Engineer: The target is a flavodoxin family protein from Nocardia, possibly a single domain of it. The site spans a helix, a neighbouring strand and nearby loops, and the binder is a nanobody.

Target sequence: MLARVVYESMFGNTAAIAQAISEGMGRYATVEILDVATAADAAAAPVDLLVVGAPTHAFGLSRRRTRCDAAGRTTAPVTVDIGVREWLDAAFTVPTGSRAAAFGTKAAAPSWLPGSAARGVAKRLRRLGYRLADDPMDFLVTDVTGPLVDGELQRARAWAERLVSSELARVAHPSETGQ

Starting nanobody: EVQLVESGGGLVQAGDSLRLSCTASGRTSSIIAMAWFRQAPGKEREFVSVILRISGSTDYADSVRGRFSISADSAKNTVYLQMNSLKPEDTAVYYCAVPHIFNFNLRRRRELYEHWGQGTQVTVSS

Computed backbone of the complex, before any changes:
Amino acid sequence: MLARVVYESMFGNTAAIAQAISEGMGRYATVEILDVATAADAAAAPVDLLVVGAPTHAFGLSRRRTRCDAAGRTTAPVTVDIGVREWLDAAFTVPTGSRAAAFGTKAAAPSWLPGSAARGVAKRLRRLGYRLADDPMDFLVTDVTGPLVDGELQRARAWAERLVSSELARVAHPSETGQ
Amino acid sequence: EVQLVESGGGLVQAGDSLRLSCTASGRTSSIIAMAWFRQAPGKEREFVSVILRISGSTDYADSVRGRFSISADSAKNTVYLQMNSLKPEDTAVYYCAVPHIFNFNLRRRRELYEHWGQGTQVTVSS
Repeated sequence: MLARVVYESMFGNTAAIAQAISEGMGRYATVEILDVATAADAAAAPVDLLVVGAPTHAFGLSRRRTRCDAAGRTTAPVTVDIGVREWLDAAFTVPTGSRAAAFGTKAAAPSWLPGSAARGVAKRLRRLGYRLADDPMDFLVTDVTGPLVDGELQRARAWAERLVSSELARVAHPSETGQ
Repeated sequence: EVQLVESGGGLVQAGDSLRLSCTASGRTSSIIAMAWFRQAPGKEREFVSVILRISGSTDYADSVRGRFSISADSAKNTVYLQMNSLKPEDTAVYYCAVPHIFNFNLRRRRELYEHWGQGTQVTVSS
């Protein structure tokens, strides 16, 4: 089984989650990992499971303006020209039965804020024709720039193990899981 | 795209140390891993070491484990290879490399890496 993890990250938190997801799936699958800028530039062969993740900006997926603002808060190199929003909005529709999953990072507080990049990713993946392997998953950061809330990397590995195990079971017994 | 420039090669005697540097420029935010390979005269390019940018995890070829150490300075987009206890068989052109798409299971494979530096010569005399 071949999986691909595509991520957008400004402060390293979403990249760290993407790496943990790749590790969790890597026990049972061959996993490719790349950032969204690389995904936008490369024609990529089909995979069995596409996993996409992004940081929550304000109330959802980033835009160029919010990425430029984020770049001003770090000395690390960041990409501002493209994010997951633009990448998925420009993508072609996919064959029936294509599988994907969505994740994101968001601030832990205040808990009542409605935004989720994971939900924005999930919506776009469904619009392209993907069937999601699970509900969108949010991973929590303590502040805008991080760090991740304690235990979130382990939670990401565990979530990824469940994703790949469920997908392998579905492929092995399609009449039982394809319903 | 990404440009890689190696430096720090030279002529040394067996038992000496050298430190190689590789500086990345261009679209460096996409770099997930940086690796060193080497090519001795008449041989294929072989894996030496790799560092994962975010986690800091490292891997080494068995022939250099314990003698070579890879490290990174993320602020400078630079990776280093500290080569201690050099032997004549370490004589090679050393190349820095980065992949477009990273795959941990293929981390030692030359074919994973699409961007290469020009190389820096290391010569170890006995």

How do they meet?

Analyst: All structures and binding outcomes here are computational estimates, and none has been measured. Numbering is sequential along each chain, with no antibody scheme. In CDR1, I32 rests against target Y7, I33 and L34, while R27, S29 and S30 make polar contacts. In CDR2, I54 lies on target helix residues A15 and A16. In CDR3, I101 and F102 follow the target strand from E32 to L34. Each mutant is compared with the reference, the best design so far.

Engineer: What does N103P in CDR3 do?

Analyst: It is predicted to destabilize the complex severely. N103 only grazes target T30, V31 and E32, yet the mutant cannot be placed reliably. Proline restricts the backbone and lacks an amide hydrogen, so it may disturb the adjacent pairing of binder F102 with target I33.

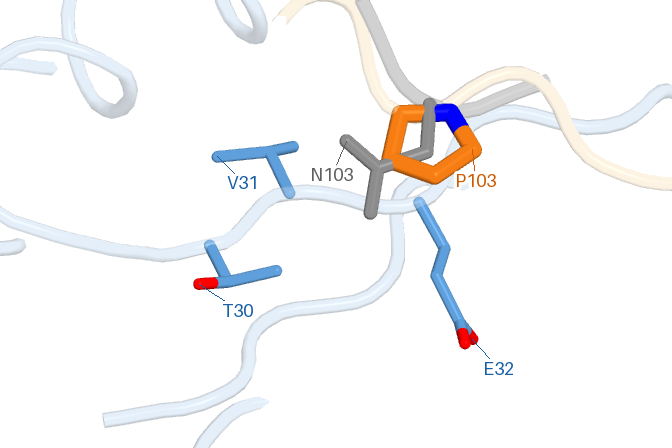
N103P beside target T30, V31 and E32, with the old side chain gray, the new one orange and target residues blue. In every panel, a dashed line is a polar contact in that particular model; a bond that most other predictions lack is treated as absent in the text.

Engineer: And T28S and I32R in CDR1, with L52I in CDR2?

Analyst: Predicted affinity decreases sharply, and no dependable pose emerges. T28 and L52 only brush target P77 and Q19, respectively, whereas I32 occupies a hydrophobic patch. A charge there is a plausible cause, though the three effects cannot be separated.

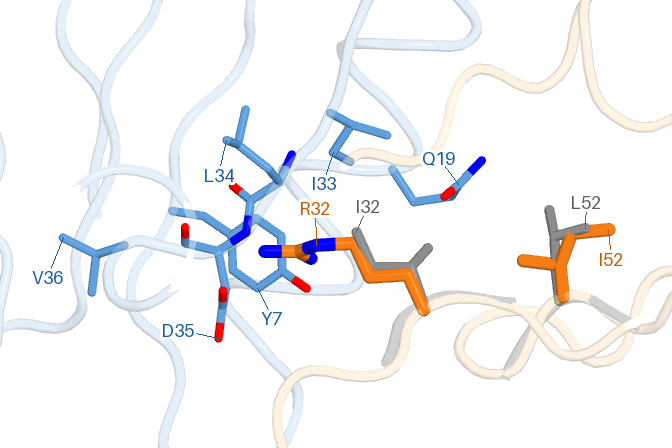
I32R and L52I near target Y7, Q19, I33 and L34.

Engineer: What about F104N in CDR3?

Analyst: It outperforms the starting design in silico and becomes the reference. The phenylalanine has no consistent target contact, and the asparagine just reaches target V31. Shedding an unused hydrophobic ring may help, but these contacts explain little.

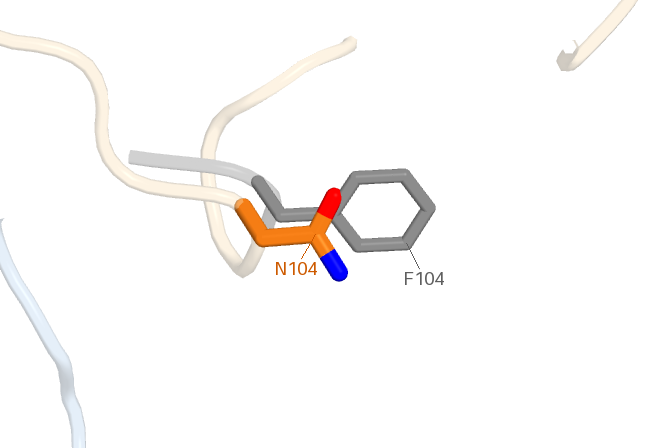
F104N on the binder.

Engineer: How do S55D in CDR2 and F102L in CDR3 fare?

Analyst: They are expected to hurt badly, leaving the binding mode uncertain. S55 lies near target Q19 and E23, so aspartate could be repelled by E23. F102 both packs against target I33 and pairs with its backbone, and leucine may support that arrangement less well.

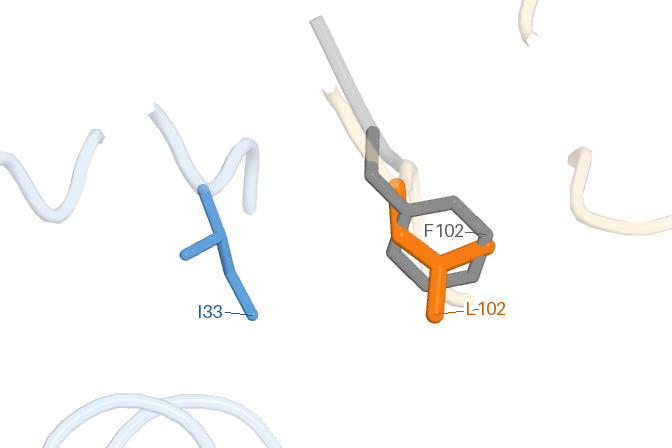
F102L beside target I33.

Engineer: What happens with S55T in CDR2, plus H100R and N105E in CDR3?

Analyst: This mutant is predicted to bind more tightly, and all three mutations carry forward. Where serine makes only glancing contact, T55 sits against target Q19 and E23 and hydrogen-bonds to both. Position 100 trades packing on target T38 for contact with A42 and a hydrogen bond to the D41 backbone. E105 firms up a faint contact with target T30. Binder I54 and S57 also gain hydrogen bonds to the helix, suggesting a better seated CDR2, though no single mutation can take the credit.

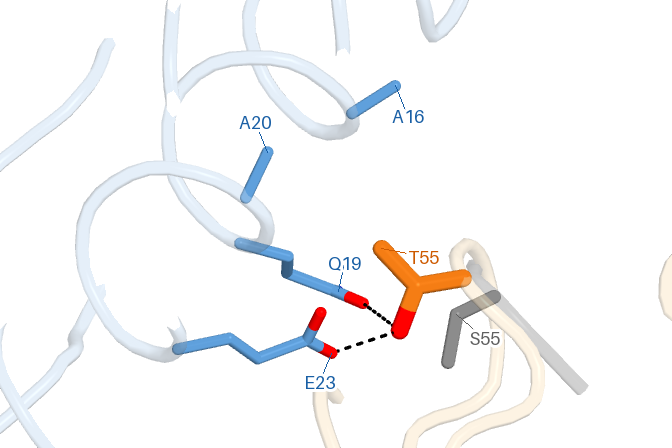
S55T among target A16, Q19, A20 and E23.

Engineer: And I32A in CDR1 with E105L in CDR3?

Analyst: The pair greatly underperforms in silico. I32 covers target Y7, Q19, I33 and L34, while alanine offers only a backbone hydrogen bond to Q19. Position 105 contacts target T30 either way, so lost hydrophobic packing at 32 seems the likelier cause.

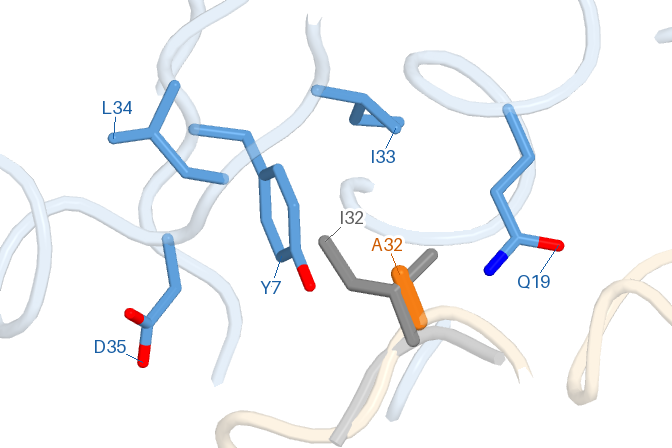
I32A beside target Y7, Q19, I33 and L34.

Engineer: What of L52D in CDR2, with N103S and N104G in CDR3?

Analyst: Much weaker binding is predicted, without a reliable pose. In the reference, L52 leans on target E23 and N103 on target E32, while N104 now hydrogen-bonds to the backbone of target G26, A29 and V31. Glycine removes the side-chain amide from that network, and aspartate would face an acidic residue. Either could be costly.

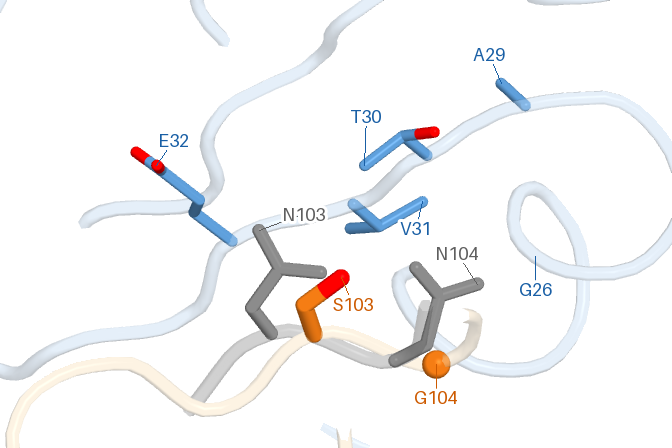
N104G and N103S alongside target G26, A29, T30, V31 and E32.

Engineer: How about I32N, L52N and R100L, one in each CDR?

Analyst: Predicted affinity falls steeply, and the nanobody has no convincing placement. Two hydrophobic packing residues turn polar, and leucine cannot reproduce arginine's side-chain hydrogen bonding near target D41. Their individual shares are unknown.

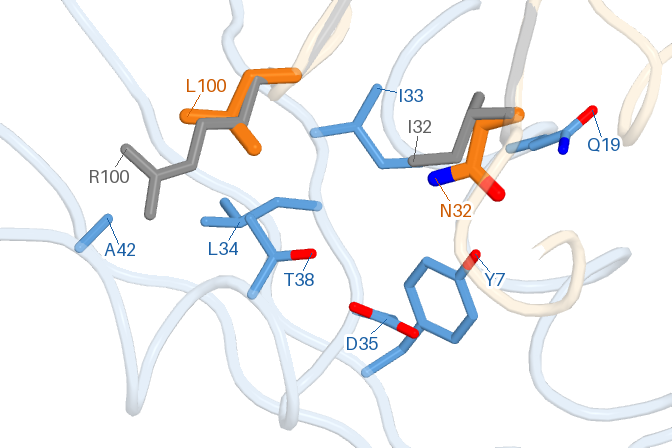
I32N and R100L with target Y7, I33, L34, T38 and A42.

Engineer: And S29W and I32Y in CDR1, with S57R in CDR2?

Analyst: Together they are predicted to destabilize the complex greatly, with no trustworthy pose. S29 skims target D35, P77 and T79, I32 fills its patch, and S57 hydrogen-bonds to target E23. All three replacements are larger, so crowding may outweigh any attraction between arginine and E23.

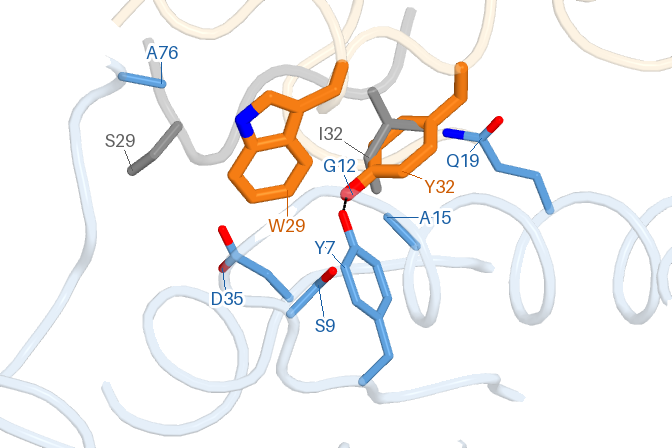
I32Y and S29W near target Y7, Q19, D35 and A76.

Engineer: What do I54V and T55E in CDR2 do with F102M in CDR3?

Analyst: They are expected to hurt, and the pose changes. Position 54 shifts along the target helix from A15, A16 and Q19 to Q19, A20 and E23, also reaching L153. E55 meets target R157 but sits close to the like charge of E23. The backbone partner of position 102 switches from target I33 to V31. Repulsion and the altered register may both contribute.

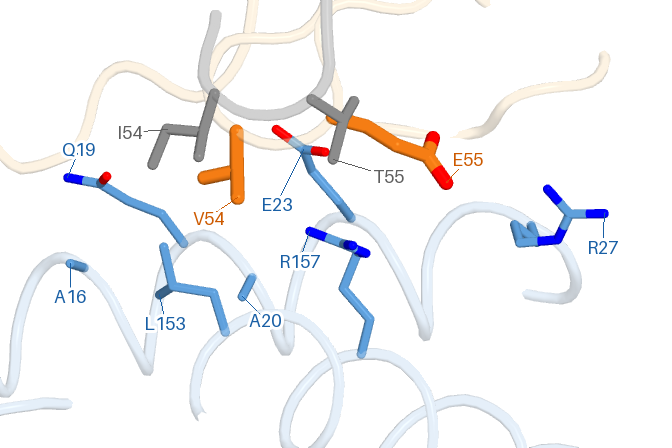
I54V and T55E with target A16, Q19, A20, E23, L153 and R157.

Engineer: What about F102K and N103K in CDR3?

Analyst: That mutant is predicted to bind far more weakly, and its position is unresolved. The original residues lie against target I33 and E32. Lysine might seem to complement E32, but two flexible, charged side chains probably replace that packing poorly.

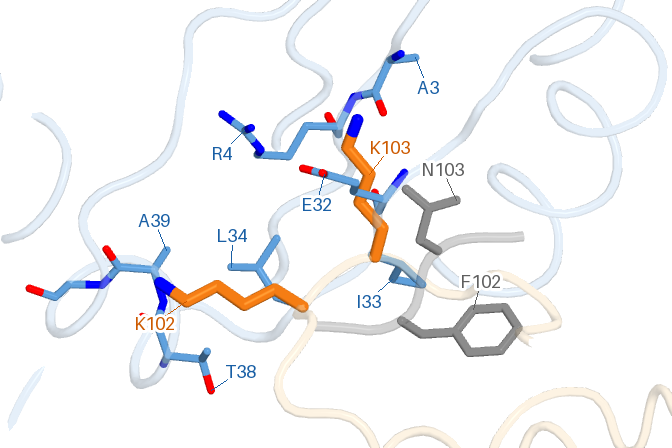
F102K and N103K near target R4, E32, I33 and L34.

Engineer: And S30N and I32A in CDR1, with N103W in CDR3?

Analyst: These underperform by a wide margin in silico and yield no credible pose. They put at risk S30's hydrogen bond to target D35, I32's hydrophobic contacts and N103's fit against target E32. Both mutants containing I32A fare poorly, although neither isolates it.

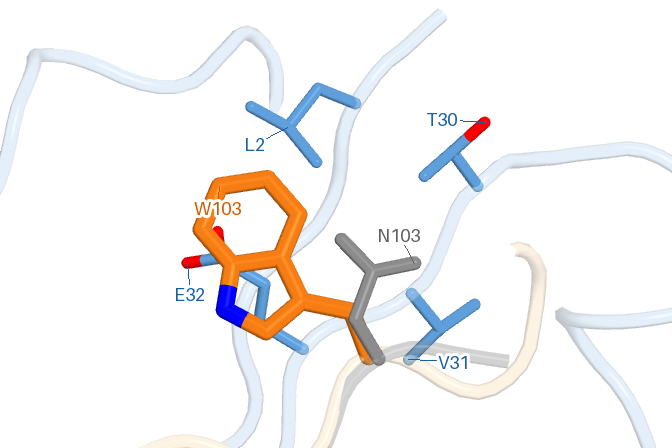
N103W beside target L2, T30, V31 and E32.

Engineer: How does N104I in CDR3 fare alone?

Analyst: Predicted affinity decreases. Isoleucine contacts target S22 and E23 but gives up the hydrogen bonds to G26, A29 and V31. Binder I54 and T55 also lose their backbone bonds to target Q19. Since asparagine beats both phenylalanine and isoleucine, this stretch of target backbone appears to prefer a compact polar partner.

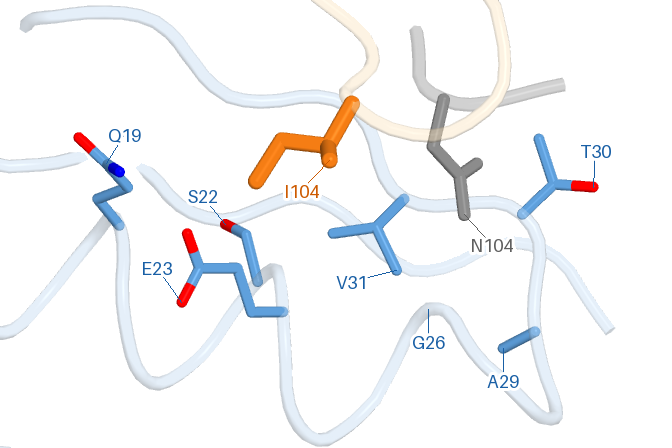
N104I among target S22, E23, G26, A29 and V31.

Engineer: And I101F, also in CDR3?

Analyst: It is expected to hurt. Both side chains rest on target E32 and L34, so the contacts do not explain the difference. The flat ring may simply fit less well.

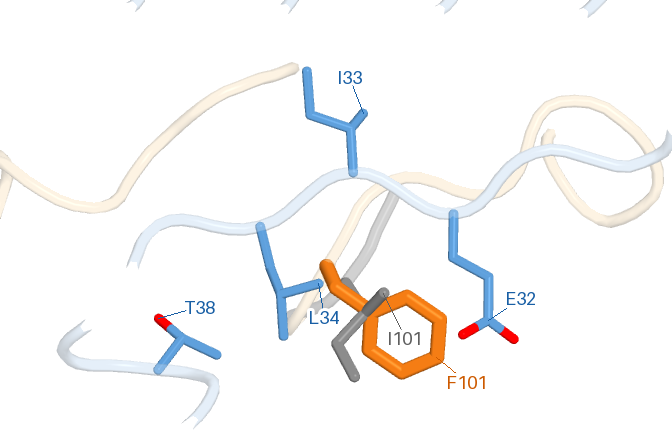
I101F beside target E32, I33, L34 and T38.

Engineer: What happens with R53T and I54A in CDR2?

Analyst: The pair is predicted to stabilize the complex and joins the reference. Position 53 remains marginal to target Q19, while A54 keeps isoleucine's contacts with target A15, A16 and Q19. Nearby, binder I32 gains a backbone hydrogen bond to Q19, and L52 and T55 add packing on target Q19 and A20, respectively. Smaller side chains may let the loop settle closer, though either mutation could be responsible.

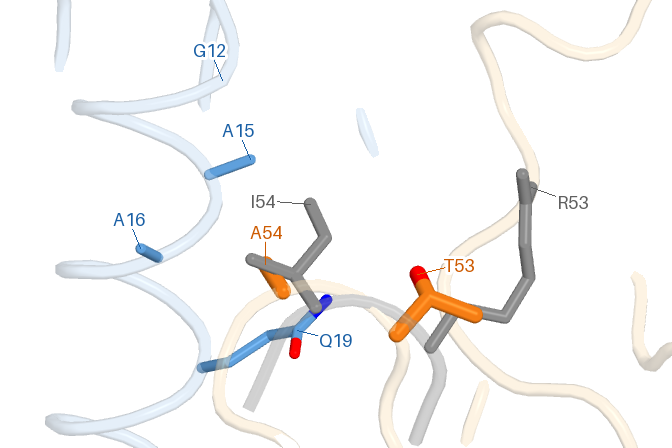
I54A and R53T near target G12, A15, A16 and Q19.

Engineer: What about L52G in the same loop?

Analyst: Predicted affinity drops a great deal. Leucine spans target Q19 and E23, whereas glycine scarcely reaches E23. Binder S30 also loses its hydrogen bond to target D35, and I32 its contact with target L34, suggesting that leucine helps position CDR1 too.

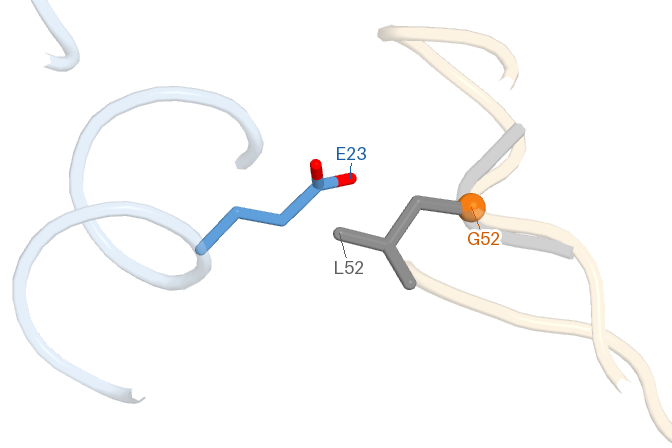
L52G beside target E23.

Engineer: Which design is best overall?

Analyst: The one carrying R53T, I54A, S55T, H100R, F104N and N105E. It far outperforms the start in silico, with a confidently predicted interface.

Final nanobody: EVQLVESGGGLVQAGDSLRLSCTASGRTSSIIAMAWFRQAPGKEREFVSVILTATGSTDYADSVRGRFSISADSAKNTVYLQMNSLKPEDTAVYYCAVPRIFNNELRRRRELYEHWGQGTQVTVSS

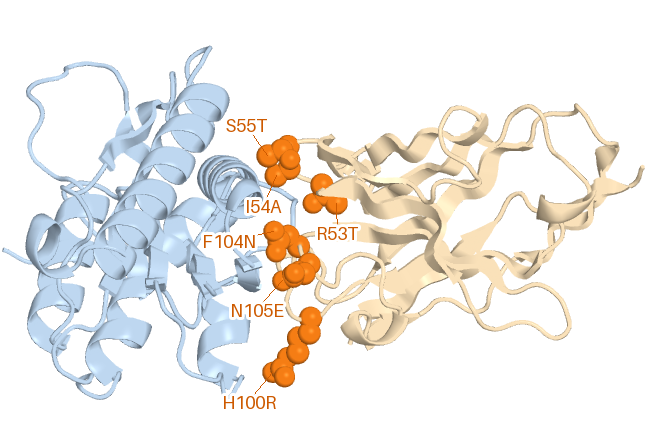
The final complex, with the target pale blue, the binder pale orange and side chains that differ from the start as orange spheres.

Engineer: What does this target want from a binder?

Analyst: The predictions favor three connected contact regions. In CDR1, they favor a medium hydrophobic side chain, I32, against target Y7, I33 and L34, with S30 bonding to target D35. In CDR2, they favor keeping leucine at 52 while small residues, A54, T55 and S57, fit against the helix and hydrogen-bond to target Q19 and E23. In CDR3, they favor I101 and F102 along the strand, with asparagine at 104 bonding to the target backbone.

Single mutations argue against glycine at 52, phenylalanine at 101, proline at 103 and hydrophobic residues at 104. Combined mutations suggest, less firmly, avoiding replacements for I32 or F102 and keeping acidic side chains away from target E23.